# A nanobody against a *Marinomonas mediterranea* protein, one mutant at a time

The target is an orphan protein, one with no recognised relatives, from the marine bacterium *Marinomonas mediterranea*; the sequence may be a single domain of it. The binder is a 114-residue nanobody. Both chains are numbered sequentially from their first residue.

Target sequence: MQHHNSYKVLLLLSMYFFGECALADESAVQSKLFMSDAIVRFEQAKQGLSNRAEYCFEQEEQNTVSLNDEWFLAQAENTQQTILFALSIKAMDRCMSDARSAFTLAVFNVAVESGDTEKLEAWYELRRIESFAVPTNLAKKETVELLSSLDQKALLRLSKHPELSKPFRIQNFP

Starting nanobody: DVQLQESGGGLVQAGGSLRLSCAASGSFRIFYRVGWWRQAPGKEREFVARIIFEFLDRLADSVKGRFTISIDSAENTLALQMNRLKPEDTAVYYCFAKRFLEYWGQGTQVTVSS

A model of the two together, with the target as the first chain:
């Protein structure tokens, strides 16, 4: 099963950074000291998101979960894997949430303060394509129907389990 | 199953350039983290460069300013442009991709002569 995403985020961000370099003629060198505070905050938030993402992936690689929940163990194997996949996505999302929100605000402020919406549009498209928050395979009709058919109180209980609340490694997932 | 294949390695004189490519049997856009690692003879495998979420790139300090990492969406390849190569850059270079499972290429040899 192929997961297909169409991203233009890297190209757009690269063009924006090249635009900053285009401001580097001799008079613009002096004016670098007065570059928009929104761009400075954007770069800081970008670095923050990069650092947090590495931390969250490191946690995922180190955290192997052995779940002994009676309801969970009663599910068919493929249902167990679907549940763990969904919970792992939510755990990863939770891990990145503050840094993602800070970056989103920084991107929004670039658009507001400069009138240039290209970063905001690129970020919106990446978020919509579900590269780390809502993967396309979780959005598939059959997966949504399966998860919706399960005992929602049991799913909520599992989502709050201490070992499932931080990024964890899924074994044998296709 | 995802398969990764490196190409573009070879022998080059110090100060020269090479461009490595990594082709994947699936889209690179589905991976959270893609990148390049290298291993010199008798040494541990070391980080060279990576991209997270298609735009959060980072390079090892030893290669900053000389190497550039990028994804070519049209060709679905991960590229490593290596400029001003030094003998210390001699190694087998491995392509790496991860979403939930880790995938590694077989490696491509880069040799930089003095």

Every structure and every effect on binding described here was computed by a model, and none has been tested at the bench.

The modelled site on the target was a mostly helical surface with two characters. One part was acidic, with E54, E60 and E61 close to the aromatic ring of F57. The other was greasy, built from F85, I89, M96, F103, W123 and L126, with F132 on a neighbouring loop. The starting nanobody met the acidic part with arginines and a lysine: R50 and R58 in CDR2 both paired with the target's E54, and K98 in CDR3 paired with E60. Its hydrophobic side chains covered the rest. F53 lay against M96 and F132, F55 against F103, W123 and L126, and CDR3's F100 against F85 and I89. One feature looked awkward: the binder's E102 sat near the target's E61, negative beside negative.

Each mutant below was compared with the incumbent, the best design up to that point.

## 1. R29K, R58Y and R99L

This mutant combined R29K in CDR1, R58Y in CDR2 and R99L in CDR3, and it was predicted to be deleterious. In the incumbent, R58 was the busy one of the three, hydrogen bonding to the target's S50 and N51 and forming a salt bridge with E54. R99 only grazed P135 and N137, and R29 had no lasting contact. The mutant's own pose was not reliable enough to read. Tyrosine cannot replace arginine's positive charge opposite E54, which may have contributed, but the three changes were not separated. The incumbent stayed.

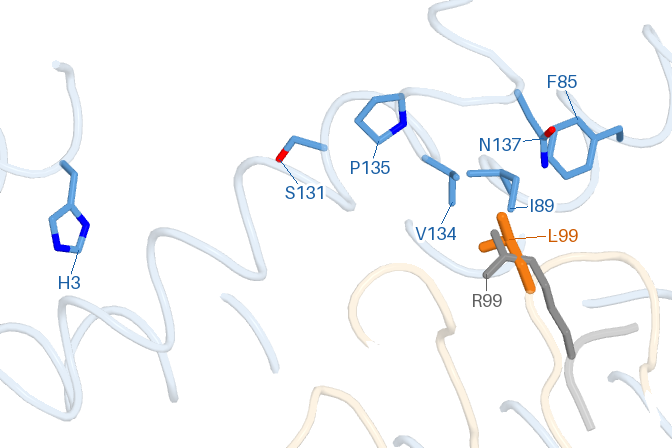
R99L in close-up, with the old side chain in gray, the new one in orange and target residues including P135 and N137 in blue. These views use one predicted model apiece and draw its polar contacts as dashes; the text follows the consensus of the predictions, so the two can differ.

## 2. R58S

Here R58 changed alone, to serine, and the mutant was predicted to be deleterious. The arginine's hydrogen bonds to S50 and N51 and its salt bridge with the target's E54 were all at stake. Serine is short and uncharged, so it could not have kept the ionic pairing; that is the likeliest reason, although the mutant's placement was too uncertain to show what replaced those contacts. The incumbent was kept.

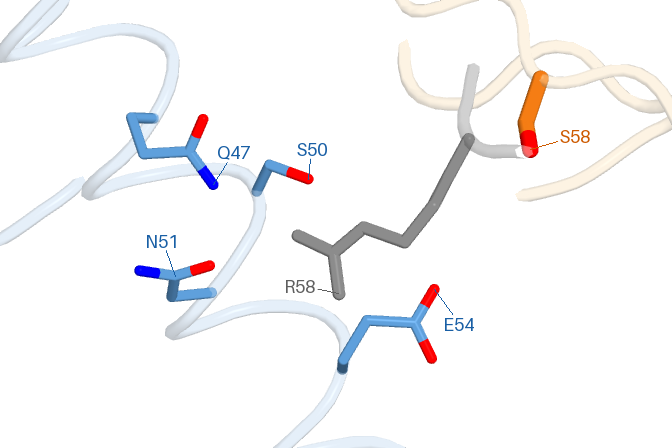
R58S in close-up, with target residues Q47, S50, N51 and E54.

## 3. I30V

I30V trimmed a CDR1 side chain by one carbon, and it was predicted to be neutral. Neither isoleucine nor valine made a steady contact with the target, and the two are alike in character, so a small effect is unsurprising. The modelled pose did shift, and R58 lost its salt bridge with the target's E54 in the process, yet the prediction hardly moved. The change was not carried forward.

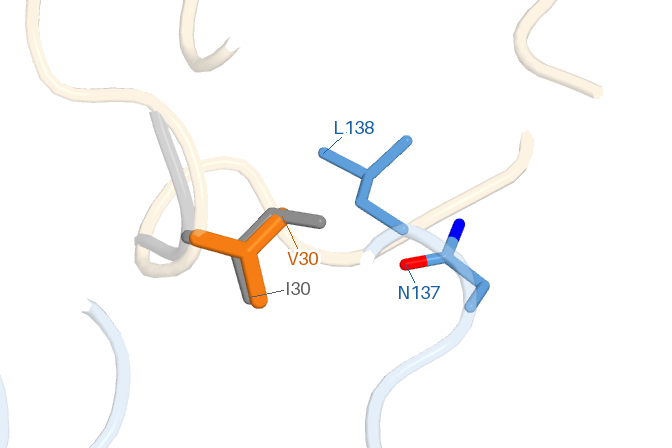
I30V in close-up, with the old binder laid onto the new pose and target residues N137 and L138.

## 4. R50N

R50N, at the start of CDR2, was predicted to be deleterious. R50 had lain against the target's E54, paired with its charge and hydrogen bonded to S50. Asparagine is polar but shorter and neutral, so the loss of a positive charge facing E54 is a plausible cause. The model offered no dependable pose for the mutant, so the new contacts remain unknown. R50 stayed in the incumbent.

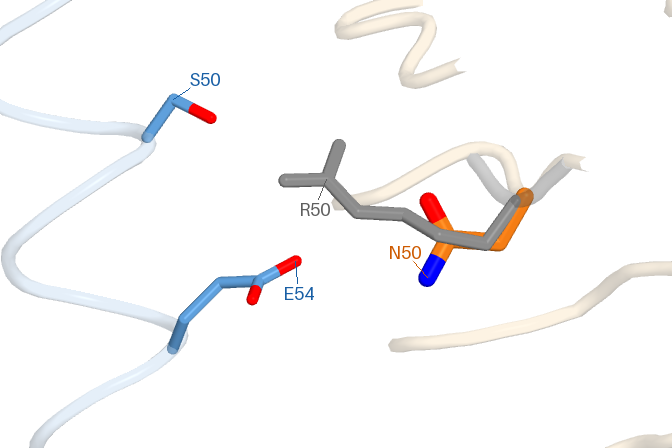
R50N in close-up, with the mutant laid onto the earlier design's pose and target residues S50 and E54.

## 5. F53Y

F53Y added a single hydroxyl group to a CDR2 phenylalanine, and it was predicted to be beneficial. The phenylalanine had rested on the target's M96 and F132. The tyrosine instead lay against L49, R100, W123 and E130, all on the target, and gained a hydrogen bond to E130. Tyrosine keeps the aromatic ring while adding a polar group, which probably suits a spot where greasy and charged residues meet. This mutant became the incumbent.

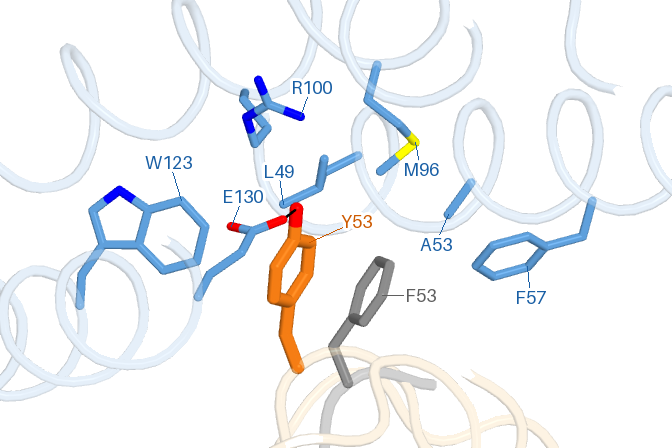
F53Y in close-up, with target residues including L49, M96, W123 and E130.

## 6. E54S

The binder's own E54, next door in CDR2, became serine, and the mutant was predicted to be deleterious. The glutamate had lain against the target's L126, which the smaller serine merely brushed. Y53 also lost both its hydrogen bond to the target's E130 and its packing there, while the binder's E102 came close to E60, another like-charged neighbor. The weakened contact around Y53 may account for the result. Y53 and E54 both stayed in the incumbent.

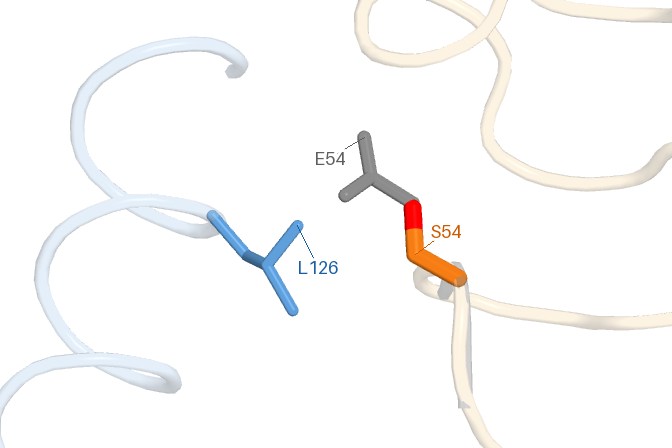
E54S in close-up, with target residue L126.

## 7. I30D, Y32R and R33E

Three CDR1 changes came together, I30D, Y32R and R33E, and the mutant was predicted to be strongly deleterious. In the incumbent, Y32 lay against the target's F57 and hydrogen bonded to E60, R33 touched F57 and paired with E61, and I30 only skimmed A133. No trustworthy pose emerged for the mutant. Losing the R33 salt bridge by reversing its charge could have hurt, but nothing here isolates that change from the other two. The incumbent was unchanged.

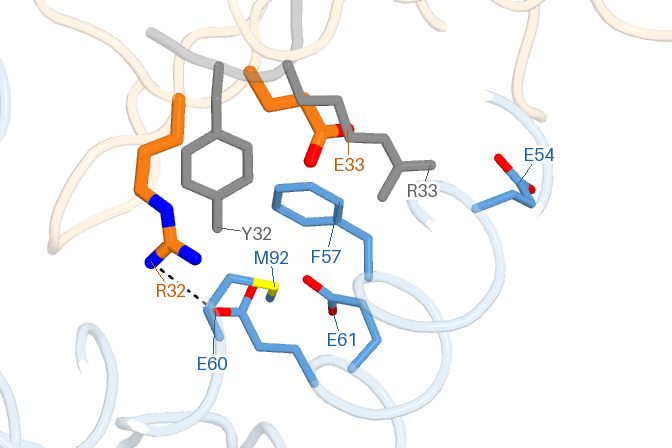
Y32R and R33E in close-up, with target residues including F57, E60 and E61.

## 8. Y32R, I52F and E54S

This mutant joined Y32R in CDR1 to I52F and E54S in CDR2, and it was predicted to be beneficial. R32 kept the contact with the target's F57 and exchanged a hydrogen bond to E60 for a salt bridge. F52 reached A53 and E54 as well as F57, where isoleucine had touched F57 alone. S54 again only brushed L126, and Y53 moved onto F57, giving up W123 and its hydrogen bond to E130. Since E54S alone had been predicted to be deleterious in this same background, the gain plausibly came from the new charge and the larger ring, though their shares are unknown. All three changes entered the incumbent.

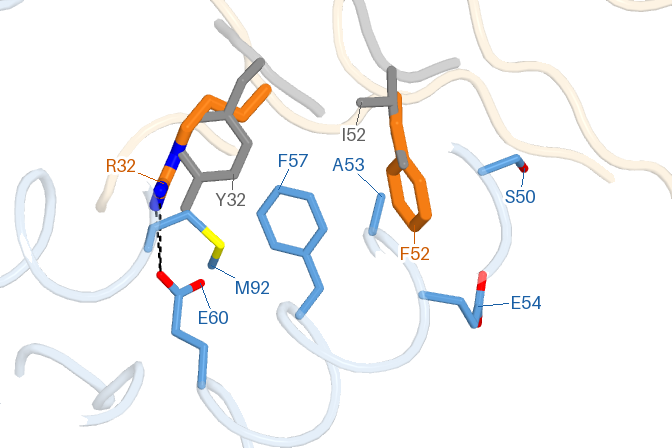
Y32R and I52F in close-up, with target residues including A53, E54, F57 and E60.

## 9. R32A, R50M and F52W

R32A, R50M and F52W were tried together, and the mutant was predicted to be deleterious. A32 and M50 made no steady contact, so the salt bridges from R32 to the target's E60 and from R50 to its E54 both vanished. W52 still covered A53 and F57 and touched S50. The pose shifted, and R33 picked up a salt bridge with E60 while K98 lost one with E61. Removing two positive charges from an acidic patch is a reasonable explanation, but the tryptophan's effect cannot be separated. The incumbent held.

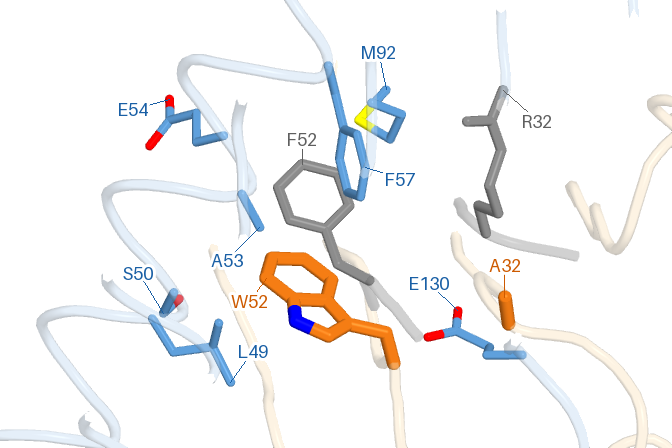
F52W and R32A in close-up, with target residues including A53, E54 and F57.

## 10. Y53G

Y53G stripped one CDR2 position of its side chain, and it was predicted to be strongly deleterious. Y53 had been lying against the target's F57, M96 and E130. Glycine has no side chain with which to cover any of them, and this single change left the model without a dependable pose. The lost aromatic surface is the probable cause. Y53 remained in the incumbent.

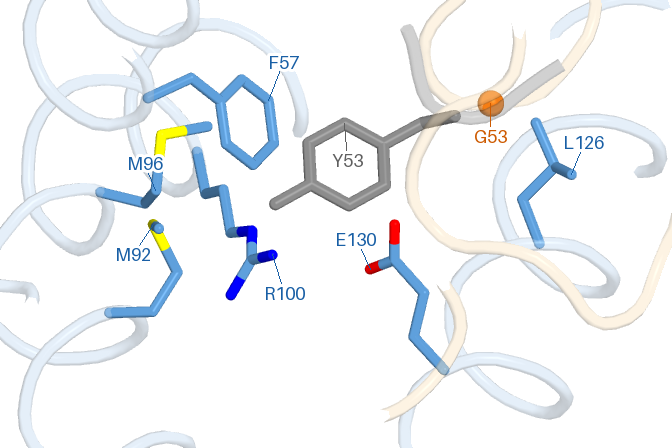
Y53G in close-up, with target residues including F57, M96 and E130.

## 11. L101R

In CDR3, L101R replaced a leucine that had no steady contact with the target, and it was predicted to be beneficial. The arginine lay against P174, the last residue of the target chain, and the neighboring F100 gained contact with F173. Arginine's longer side chain may simply have reached a surface that leucine did not. R101 joined the incumbent.

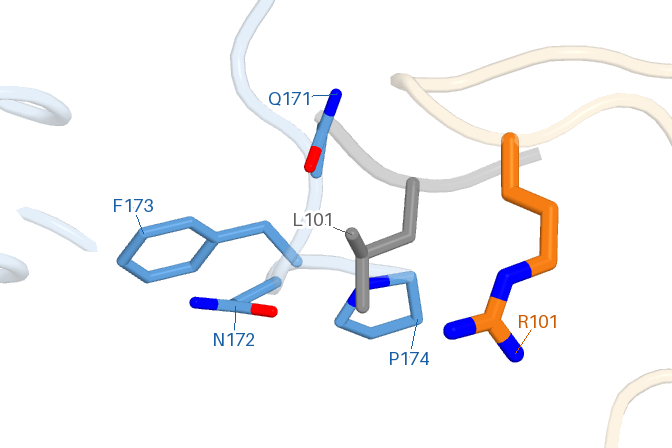
L101R in close-up, with target residues Q171, N172, F173 and P174.

## 12. R50H, F52W and Y53H

Three CDR2 positions changed at once, R50H, F52W and Y53H, and the mutant was predicted to be strongly deleterious. Between them, the originals supplied R50's salt bridge with the target's E54, F52's packing over A53, E54 and F57, and Y53's contacts with F57, M96 and E130. The mutant's pose could not be trusted. Histidine is smaller than either residue it replaced, so lost reach is one possibility, but the blame cannot be divided. The incumbent stayed.

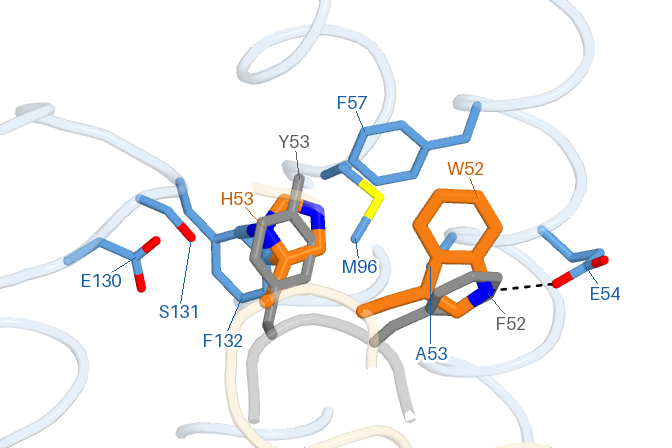
Y53H and F52W in close-up, with target residues including E54, F57, M96 and E130.

## 13. F52G, Y53I and E102H

This mutant paired F52G and Y53I in CDR2 with E102H in CDR3, and it was predicted to be strongly deleterious. The first two removed both aromatic rings that covered the target's F57. The third took away a negative charge sitting near E61, which might have been expected to help. No reliable pose was available, so the likely cost of losing two rings remains an inference. None of the changes was kept.

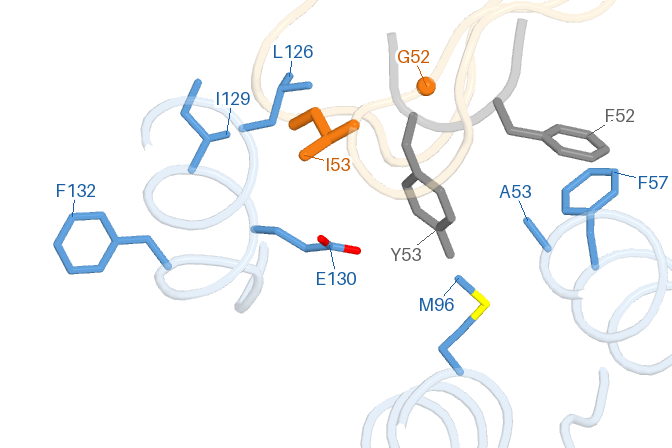
Y53I and F52G in close-up, with target residues including A53, F57, M96 and E130.

## 14. R101P

R101P exchanged the CDR3 arginine for proline, and it was predicted to be deleterious. R101 had rested on the target's P174, while P101 made no lasting contact. Proline is short and rigid, so the loss of reach is a fair explanation. R101 stayed.

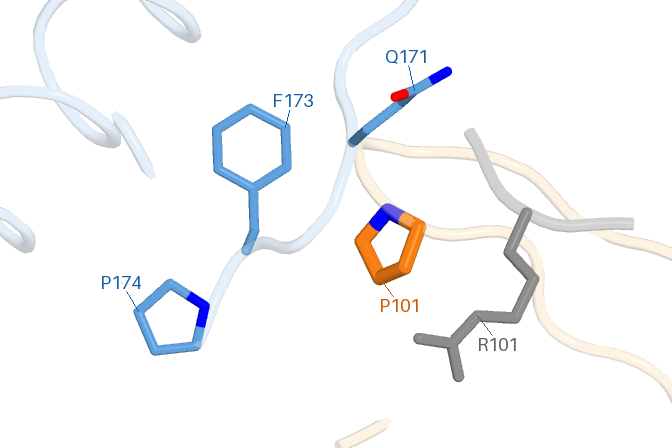
R101P in close-up, with target residues Q171, F173 and P174.

## 15. R33E, D57P and E102D

The changes here were R33E in CDR1, D57P in CDR2 and E102D in CDR3, and the mutant was predicted to be beneficial. R33 had only grazed the target's E61 in this incumbent, and E33 only grazed F57. D57 and P57 were similarly marginal, near K46 and S50 respectively. D102 still sat close to E61 but gained a salt bridge with R169, the clearest new attraction. The pose shifted too: Y53 reached S131, F55 reached F132, and R58 lay against E54, while R50 lost its salt bridge with E54. The D102 pairing may have helped, but the credit cannot be assigned to one change. All three were carried forward.

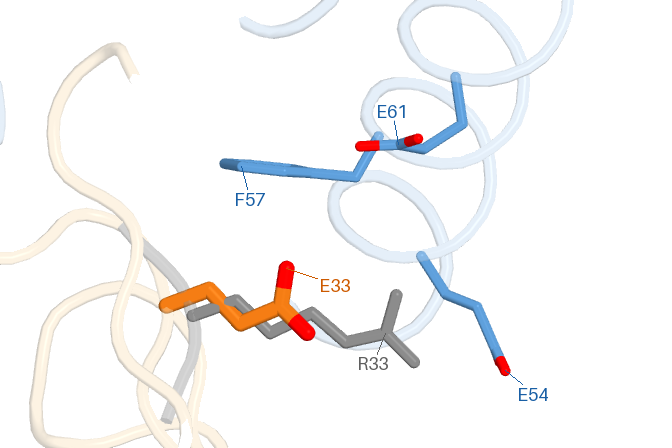
R33E in close-up, with target residues E54, F57 and E61.

## The final design

The last incumbent was the best design overall. It differed from the start by Y32R, R33E, I52F, F53Y, E54S, D57P, L101R and E102D, which together were predicted to be strongly beneficial.

Final nanobody: DVQLQESGGGLVQAGGSLRLSCAASGSFRIFREVGWWRQAPGKEREFVARIFYSFLPRLADSVKGRFTISIDSAENTLALQMNRLKPEDTAVYYCFAKRFRDYWGQGTQVTVSS

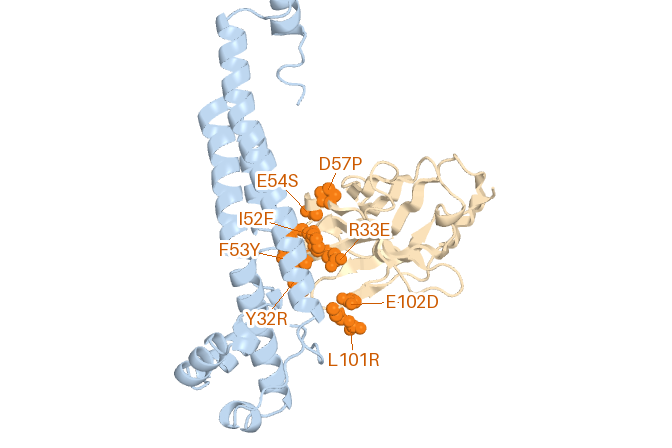
The whole final complex, with the target in pale blue, the binder in pale orange and the side chains that differ from the start as orange spheres.

## What this target wants from a binder

The predictions favor a binder that sets positive charge against the acidic helices and aromatic rings against F57 and the greasy surface beside it.

Position 58 should be arginine, which pairs with the target's E54 and bonds to S50 and N51; serine alone was unfavorable. Arginine is also favored at 50, where asparagine alone was unfavorable, although the final pose lacked its salt bridge. At 32, arginine pairs with E60 and covers F57, but it appeared in both favorable and unfavorable combinations, so its own value is unsettled.

Position 53 has the clearest lesson: keep an aromatic ring there, preferably tyrosine. It improved on phenylalanine, and glycine was severely unfavorable. Phenylalanine at 52 belongs to a favorable combination, while tryptophan and glycine were tried there only in unfavorable ones. F55, L56 and F100 were never changed, but their broad hydrophobic contacts in the final model argue for keeping them.

In CDR3, arginine at 101 is favored over leucine and proline. Aspartate at 102 can pair with R169 despite its proximity to E61, though it was tested only alongside other changes.

What to avoid is neutralizing R50 or R58, or emptying position 53. Context matters as well: serine at 54 was unfavorable alone yet part of a favorable trio, and glutamate at 33 appeared on both sides. Those two are best judged together with their neighbors.